Mutating a minibinder against the acetylase RimI

The target was ribosomal protein S18 acetylase RimI from Saccharopolyspora.

Target sequence: MRSDLVLRPAAGSDASGMAEVWLRSFTAALPTVRRAHTDDEVRSWFAHVVVPHSECWVAEESGELLGLLVLDGPELDQLYLDPPHRGRGLGDQLVDLAKRRRPDGLELWTFQVNEPARRFYERHGFTAVEHTDGHRNEEREPDVRYVWRP

Starting minibinder, 91 residues: MVRYYIFYVGEYNKYVEALIEEFFRHREEIWALADEFRRRKEAMEALRIPYDDFEIVLAYDPEDDRVYLRAYSEDGRLLGRLTLYGRRGRV

Predicted complex (target, then binder):
């Protein structure tokens, strides 16, 4: 029986499900990073800022959102997988999609403590170009800039 | 130039909606002003956008080193606020 996994553009009705994937994924991946905003503020952010003003994609299977991708110009702004669905190659598919949508290149930030994400992006041809102390980000957590060029 | 993103706190209302729209309409100018504020490191306001019964102002607060886009009533009451952050990864 064939998988019904679909990568598709997000609609406004996806904002709530995307926020929940984000919240679960952030908590699982970044237990030591203190968030600056409440869960409800994140939900509102997806509904009123992210989805209306960015190019958003979701991975969906059987009506369930498994992952999300947010692009804003050359920025890979967000890429998160729902924790139970990691290890299925969904991250690879979402990064490949991001590269197809931005064939001239991509840039992103990730936290320095997020070693799995850093290995993932390096495996996909991203190169670290700047390390910061994080003073300008929401969490005030050290981050690193990655760049991919085709 | 730093690519800033926005967050707001509190209820979504017409003032927050206007703040978000003006941020995206003036995005590159707002990014440039945010960088200038942080270089000068003193309390400043710029980019005043009038509406019928409120105005939107870009402001820098040196105490927390943050840039805000704020909506004020005619009598100076804060009606809504966005915080601008440097774009940092959540990937």
């Amino acid at each position: 029986m064939r998988s019904d996994l679909v990568l598709r553009p997000a609609a406004g009705s996806d904002a709530s499900g995307m926020a929940e994937v984000w919240l679960r994924s952030f908590t699982a991946a970044l237990p030591t990073v203190r968030r600056a905003h409440t869960d409800d503020e994140v939900r509102s952010w997806f509904a009123h800022v992210v989805v209306p003003h960015s190019e958003c994609w979701v991975a969906e299977e059987s009506g369930e959102l498994l992952g999300l991708l947010v692009l804003d110009g050359p920025e890979l702004d967000q890429l998160y997988l729902d924790p139970p669905h990691r290890g299925r190659g969904l991250g690879d598919q979402l990064v490949d999609l991001a590269k197809r949508r931005r064939p001239d290149g991509l840039e992103l930030w990730t936290f320095q403590v997020n070693e799995p994400a850093r290995r993932f992006y390096e495996r996909h041809g991203f190169t670290a170009v700047e390390h910061t102390d994080g003073h300008r980000n929401e969490e005030r957590e050290p981050d690193v800039r990655y760049v991919w060029r085709p | 130039m730093v690519r800033y993103y926005i967050f707001y706190v509190g209820e979504y209302n017409k003032y927050v909606e206007a703040l978000i729209e003006e941020f995206f309409r003036h995005r590159e100018e707002i990014w440039a002003l945010a960088d200038e504020f942080r270089r000068r490191k003193e309390a400043m306001e710029a980019l005043r956008i009038p509406y019928d019964d409120f105005e939107i102002v870009l402001a820098y607060d040196p105490e927390d080193d943050r840039v805000y886009l704020r909506a004020y009533s005619e009598d100076g009451r804060l009606l809504g606020r966005l915080t601008l952050y440097g774009r940092r990864g959540r990937v």

All structures and changes in binding described here came from prediction, and none was measured.

1. p.Tyr8Arg was expected to hurt binding relative to the starting design. Tyr8, in the loop after the binder's first strand, had hydrogen-bonded to target Ser44 and lain against Ser44, His48 and Val49 on a target helix. Arginine found no lasting partner. The binder also shifted, losing hydrogen bonds from its Ile6 backbone to target Trp45 and from its Tyr85 to target His37. This patch probably suits a flat ring better than a flexible, charged chain. The starting sequence remained the working design.

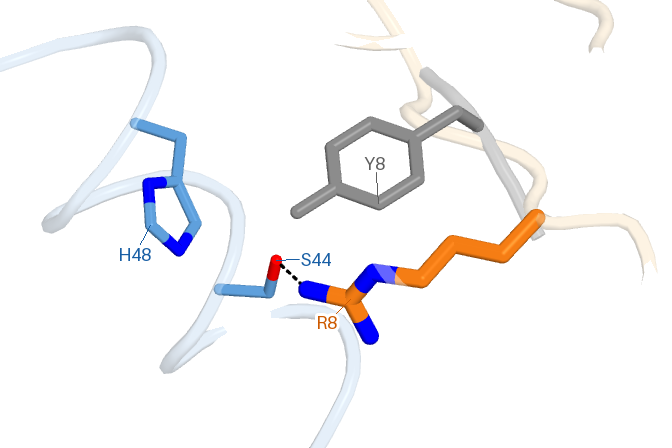
The p.Tyr8Arg site by target Ser44 and His48, with the old binder laid onto the new pose, the old side chain gray, the new one orange and target residues blue. Each close-up shows one of several predicted models, with close polar atoms joined by dashes; a bond that most other predictions lack is treated as absent in the text.

2. p.Phe24Tyr was expected to help, and this mutant became the working design. In the binder's first helix, tyrosine rested on target Val49 and His53 just as phenylalanine had, and its hydroxyl made no evident bond to the target. The new contacts lay elsewhere: binder Arg66 hydrogen-bonded to the backbone of target Arg136, and binder Arg87 settled against target Asp143. The local contacts did not account for the gain.

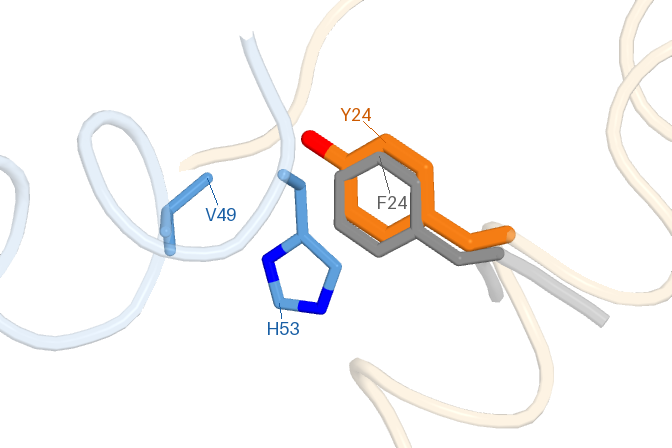
The p.Phe24Tyr site with target Val49 and His53.

3. The pair p.Arg66Asp/p.Tyr85Arg was expected to hurt and was dropped. Arg66, on the binder's fourth strand, had hydrogen-bonded to the backbone of target Arg136 and Asn137, despite sitting near the positive target Arg140. Aspartate removed that like-charge pairing but held no steady contact, being short and unable to donate such bonds. On the fifth strand, replacing Tyr85 cost the hydrogen bond and packing with target His37, leaving only contact with target Glu138. Binder Phe7 also came away from target Glu41 and Val42. Either mutation could have been responsible.

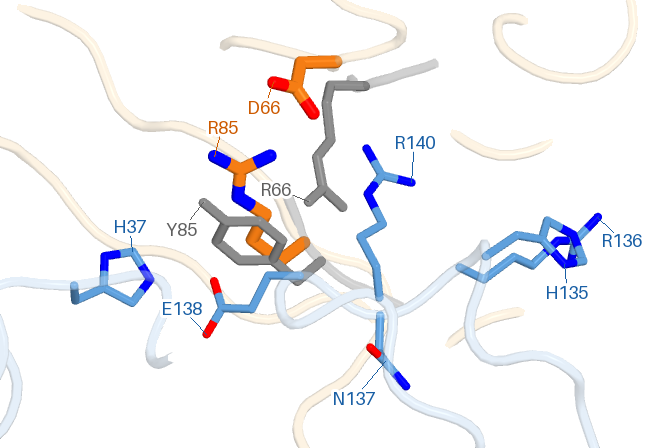
The p.Arg66Asp/p.Tyr85Arg sites with target His37 and the stretch from His135 to Arg140.

4. On its own, p.Arg66Gln was also expected to hurt, so the arginine stayed. Glutamine only grazed target Arg140 and made neither of the bonds to the backbone of target Arg136 and Asn137. Nearby, the backbone of binder Asp64 lost its hydrogen bond to target Arg140. Taken with the aspartate mutant, this suggested that arginine's reach and hydrogen-bond donors were worth more than relief from the neighbouring positive charge.

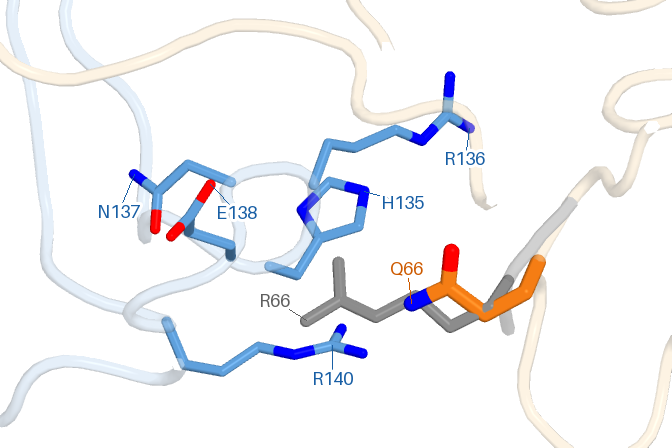
The p.Arg66Gln site beside target Arg136, Asn137 and Arg140.

5. p.Arg3Lys/p.Arg27Lys was expected to hurt badly and was not kept. Near the binder's N-terminus, Arg3 had hydrogen-bonded to the backbone of target Asp72 and leaned on target Pro74. Lysine instead formed a salt bridge with target Glu107, close to the positive target Arg145. In the first helix, Lys27 preserved the salt bridge to target Asp72. Binder Arg87 also lost contacts, including its salt bridge to target Glu130. The altered contacts made position 3 the likelier cause, though it was never tested alone. Conserving charge did not conserve the interface.

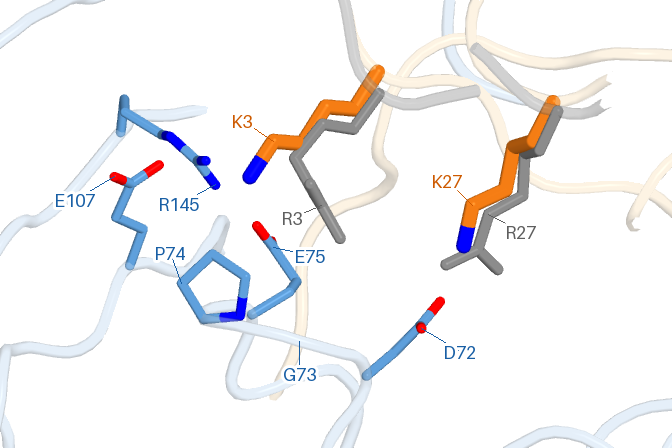
The p.Arg3Lys/p.Arg27Lys sites with target Asp72, Pro74, Glu107 and Arg145.

6. With p.Arg90Asp, the expected effect was to hurt binding, and the working design stood. In the binder's C-terminal loop, Arg90 had formed salt bridges with target Glu75 and Asp77 and hydrogen bonds to the backbone of target Leu76 and Asp77. Its own backbone had bonded to target Trp109, Thr110 and Asn114. Aspartate held none of these, and binder Val91 slipped off target Tyr80. A short, negative side chain was probably unwelcome among the target's carboxylates.

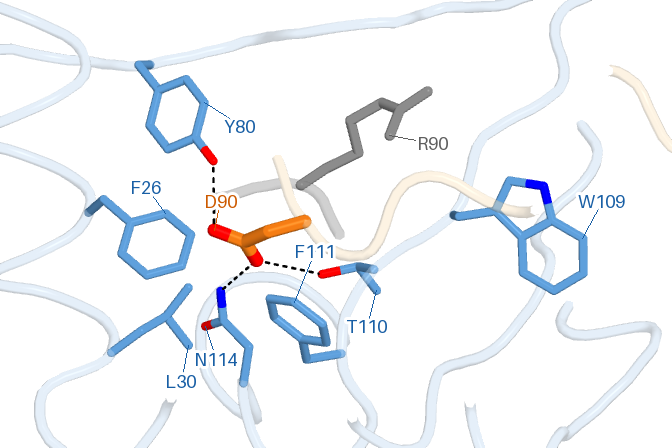
The p.Arg90Asp site with target Tyr80, Trp109, Thr110 and Asn114.

7. p.Arg38His/p.Arg87Ser was expected to help, and both mutations entered the working design. Each removed a positive charge from beside target Arg136. His38, in the first helix, still lay against that arginine. In the C-terminal loop, Ser87 gave up the salt bridge to target Glu130 and the contact with target Thr132, but stayed on target Trp109 and hydrogen-bonded to target Asp143. Farther away, binder Tyr8 gained a hydrogen bond to the backbone of target Ser44, and the backbone of binder Gly10 gained one to target Glu41. Reduced repulsion was a plausible explanation, but the credit could not be divided between the two mutations.

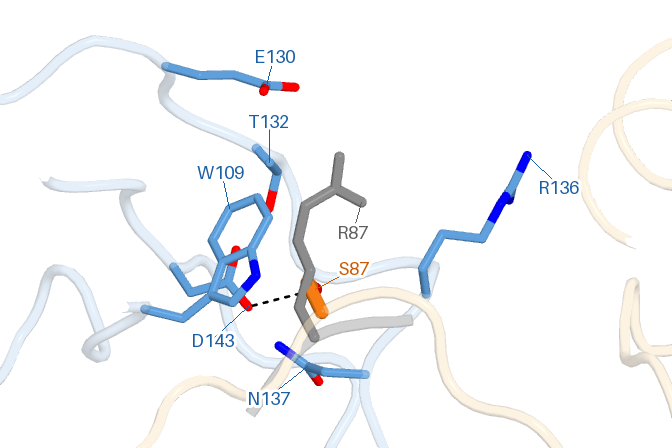
The p.Arg87Ser site with target Trp109, Glu130, Arg136 and Asp143.

8. p.Ser87Arg/p.Arg90Glu was set aside because it was expected to hurt severely. The restored Arg87 touched target Trp109 and Asn137 but lacked serine's bond to target Asp143. In the working design's model, Arg90 now lay against target Trp22 and Gln78 and paired with target Glu138 and Glu139. Glutamate abandoned these for a salt bridge with target Arg136. The recently gained bonds from binder Tyr8 and Gly10 also disappeared. The result was consistent with a preference for arginine at 90, although the change at 87 may have contributed.

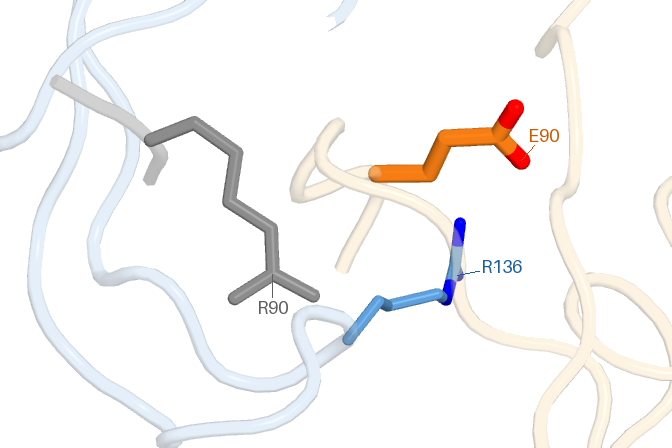
The p.Arg90Glu site and target Arg136, with the old binder laid onto the new pose.

9. Trimming the side chain with p.Ser87Ala was expected to hurt, and serine was retained. Alanine still touched target Trp109 but had no hydroxyl to offer target Asp143. Binder Tyr85 regained a hydrogen bond to target His37, while binder Tyr8, Gly10 and Arg66 each lost one, to the target's Ser44 backbone, Glu41 and His135 backbone respectively. Small size was apparently not enough at 87, where the hydroxyl probably helped to position the loop.

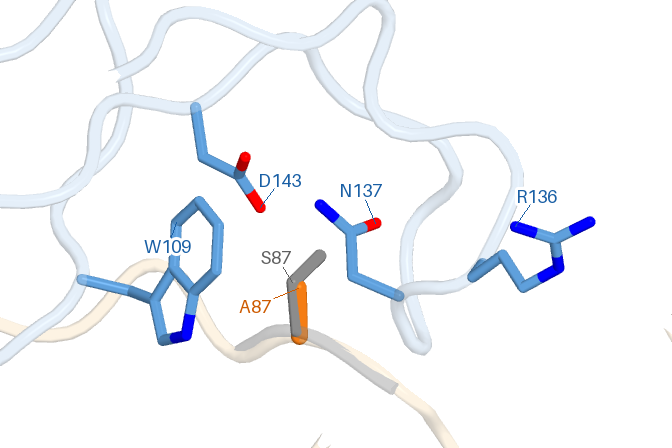
The p.Ser87Ala site with target Trp109 and Asp143.

10. p.Tyr5Arg/p.Arg90Gln was expected to hurt by a wide margin and went no further. On the first strand, Tyr5 had packed against and hydrogen-bonded to target Glu138, whereas arginine made salt bridges to both Glu138 and target Asp77. Gln90 bonded to the backbone of target Asp77 and touched target Gln78 and Tyr80, but could not replace the salt bridges to target Glu138 and Glu139. Binder Phe7 lost contact with target Glu138, and binder Tyr8 loosened from target Ser44. The new salt bridges evidently did not compensate, though neither mutation could be blamed individually.

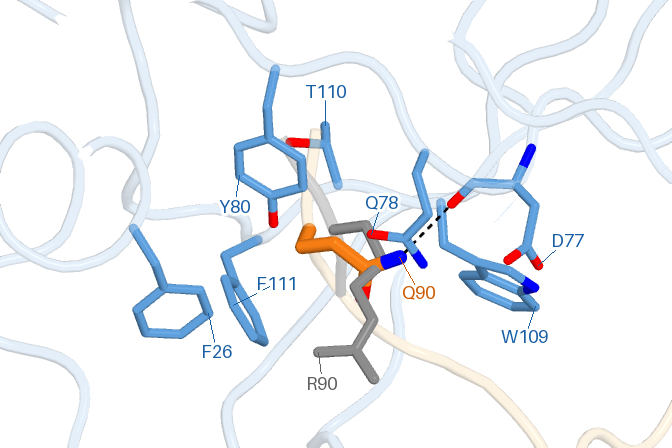
The p.Arg90Gln site with target Asp77, Gln78 and Tyr80.

11. p.Gly89Val was expected to make little difference, so glycine stayed. Gly89, in the C-terminal loop, had only brushed the target, while valine packed against target Thr110, Phe111, Asn137 and Asp143. Next door, binder Arg90 gained contact with target Asp77 but lost its salt bridge to target Glu139. There was room for a branched side chain, but the extra packing may have been offset by that rearrangement.

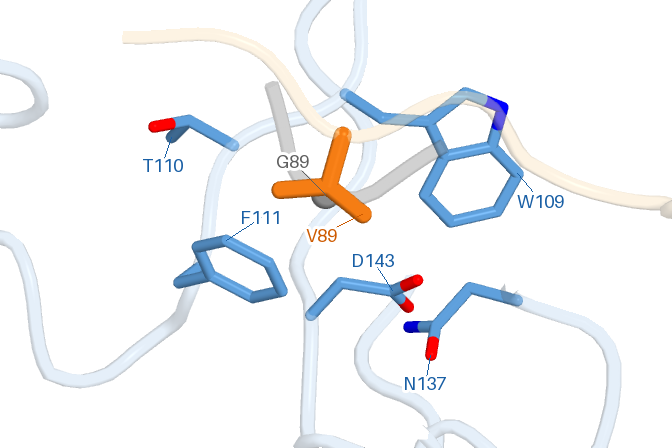
The p.Gly89Val site with target Thr110, Phe111, Asn137 and Asp143.

12. The single mutation p.Tyr85Lys was expected to hurt greatly and was discarded. The ring of Tyr85 had lain across target His37, Asn137 and Glu138, spanning two target loops. Lysine touched only Glu138, as arginine had in mutant 3. Binder Phe7 lost contact with target Glu138, and the bonds from binder Tyr8 and Gly10 to the target's Ser44 backbone and Glu41 were lost as well. New salt bridges from binder Arg3 to target Glu75 and binder Asp35 to target Arg136 did not rescue the mutant. Position 85 seemed to need the ring's broad surface more than a charge complementary to the nearby glutamate.

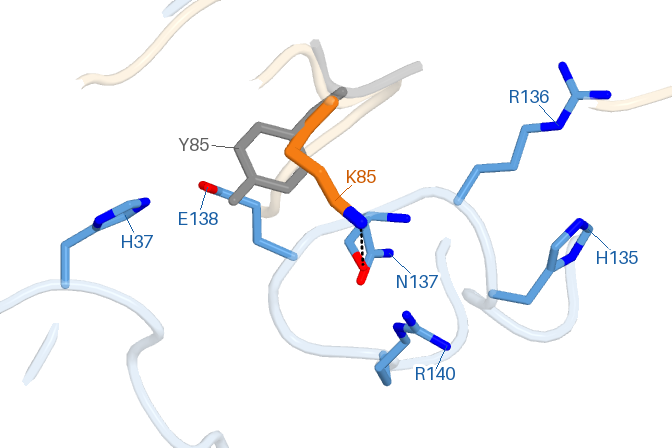
The p.Tyr85Lys site with target His37, Asn137 and Glu138.

13. p.Arg88Lys/p.Val91Ile was expected neither to help nor to hurt, and the working design was unchanged. In the C-terminal loop, Lys88 reproduced arginine's salt bridge to target Asp77 and its packing on Asp77 and target Trp109. The terminal Ile91, like valine, made only glancing contacts around target Leu79, Tyr80 and Tyr121. Binder Arg66 lost its bond to the backbone of target Arg136, and binder Arg90 its salt bridge to target Glu139. Both conservative substitutions appeared to be tolerated, at least together.

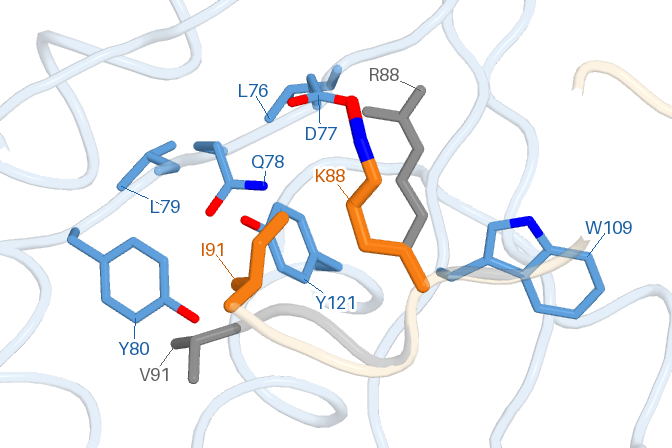
The p.Arg88Lys/p.Val91Ile sites with target Asp77, Tyr80, Trp109 and Tyr121.

14. For p.Phe7Ile, binding was expected to stay about level, and the mutation was not adopted. Phe7, on the first strand, had sat among target His37, Glu41, Val42, Trp45 and Glu138. Isoleucine kept His37, Trp45 and Glu138 but no longer reached Glu41 or Val42. Filling this site completely was apparently unnecessary.

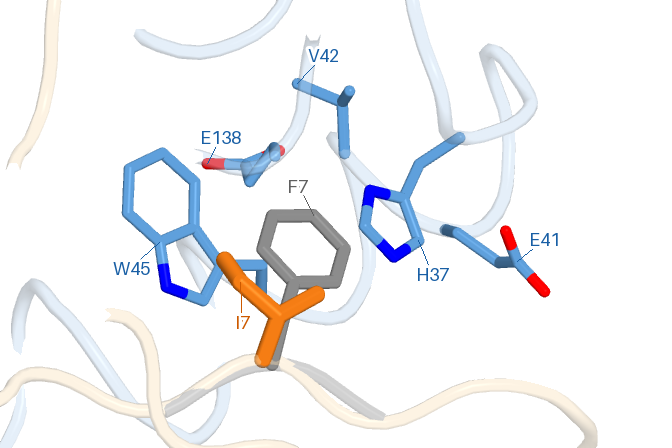
The p.Phe7Ile site with target His37, Glu41, Val42, Trp45 and Glu138.

15. p.Phe7His was expected to help and was taken into the working design. Histidine packed on target His37, Glu41 and Trp45, giving up target Val42 and Glu138, and binder Tyr5 also stopped packing on Glu138. No new bond appeared, so the contacts alone did not explain the improvement. A smaller, polar ring may suit a site bordered by glutamates and a histidine better than the nonpolar phenylalanine or isoleucine.

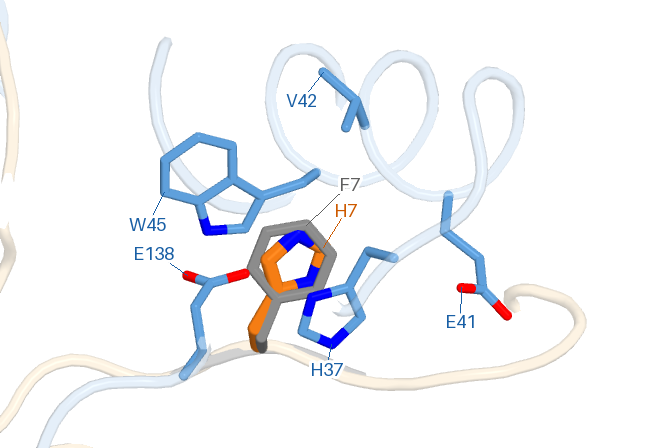
The p.Phe7His site with target His37, Glu41, Val42, Trp45 and Glu138.

The best design overall carried p.Phe7His/p.Phe24Tyr/p.Arg38His/p.Arg87Ser. It was predicted to bind far better than the starting design, and its interface was modelled with confidence.

Final sequence: MVRYYIHYVGEYNKYVEALIEEFYRHREEIWALADEFHRRKEAMEALRIPYDDFEIVLAYDPEDDRVYLRAYSEDGRLLGRLTLYGSRGRV

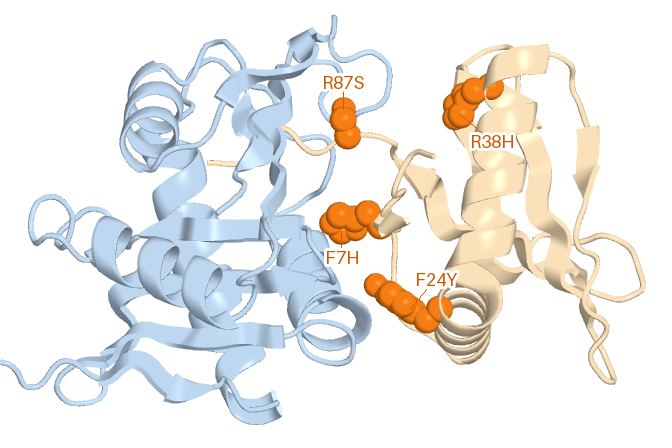
The final complex, with the target pale blue, the binder pale orange and side chains that differ from the start as orange spheres.

The predictions favored rings along the target surface from His37 to His53: histidine at binder position 7 against target Trp45, tyrosine at 8 on target Ser44, tyrosine at 24 on target Val49 and His53, and tyrosine at 85 between target His37 and Glu138. Long, positive side chains at 8 and 85 were disfavored.

Around target Arg136, the predictions favored histidine at binder position 38 together with serine at 87, whose hydroxyl reached target Asp143. Arginine was still preferred at 66, where it bonded to the backbone of that target loop. The target's acidic residues were best met by arginine at 90, although its partners varied between models, and by arginine or lysine at 88. Arg3 and Arg27 by target Asp72, and Tyr5 by target Glu138, were best left alone on the evidence of paired mutations. Extra bulk at 89 and 91 brought no predicted gain. The changes to avoid were acidic or neutral replacements for Arg66 and Arg90, loss of the hydroxyl at 87, and trading a well-seated tyrosine for a charge.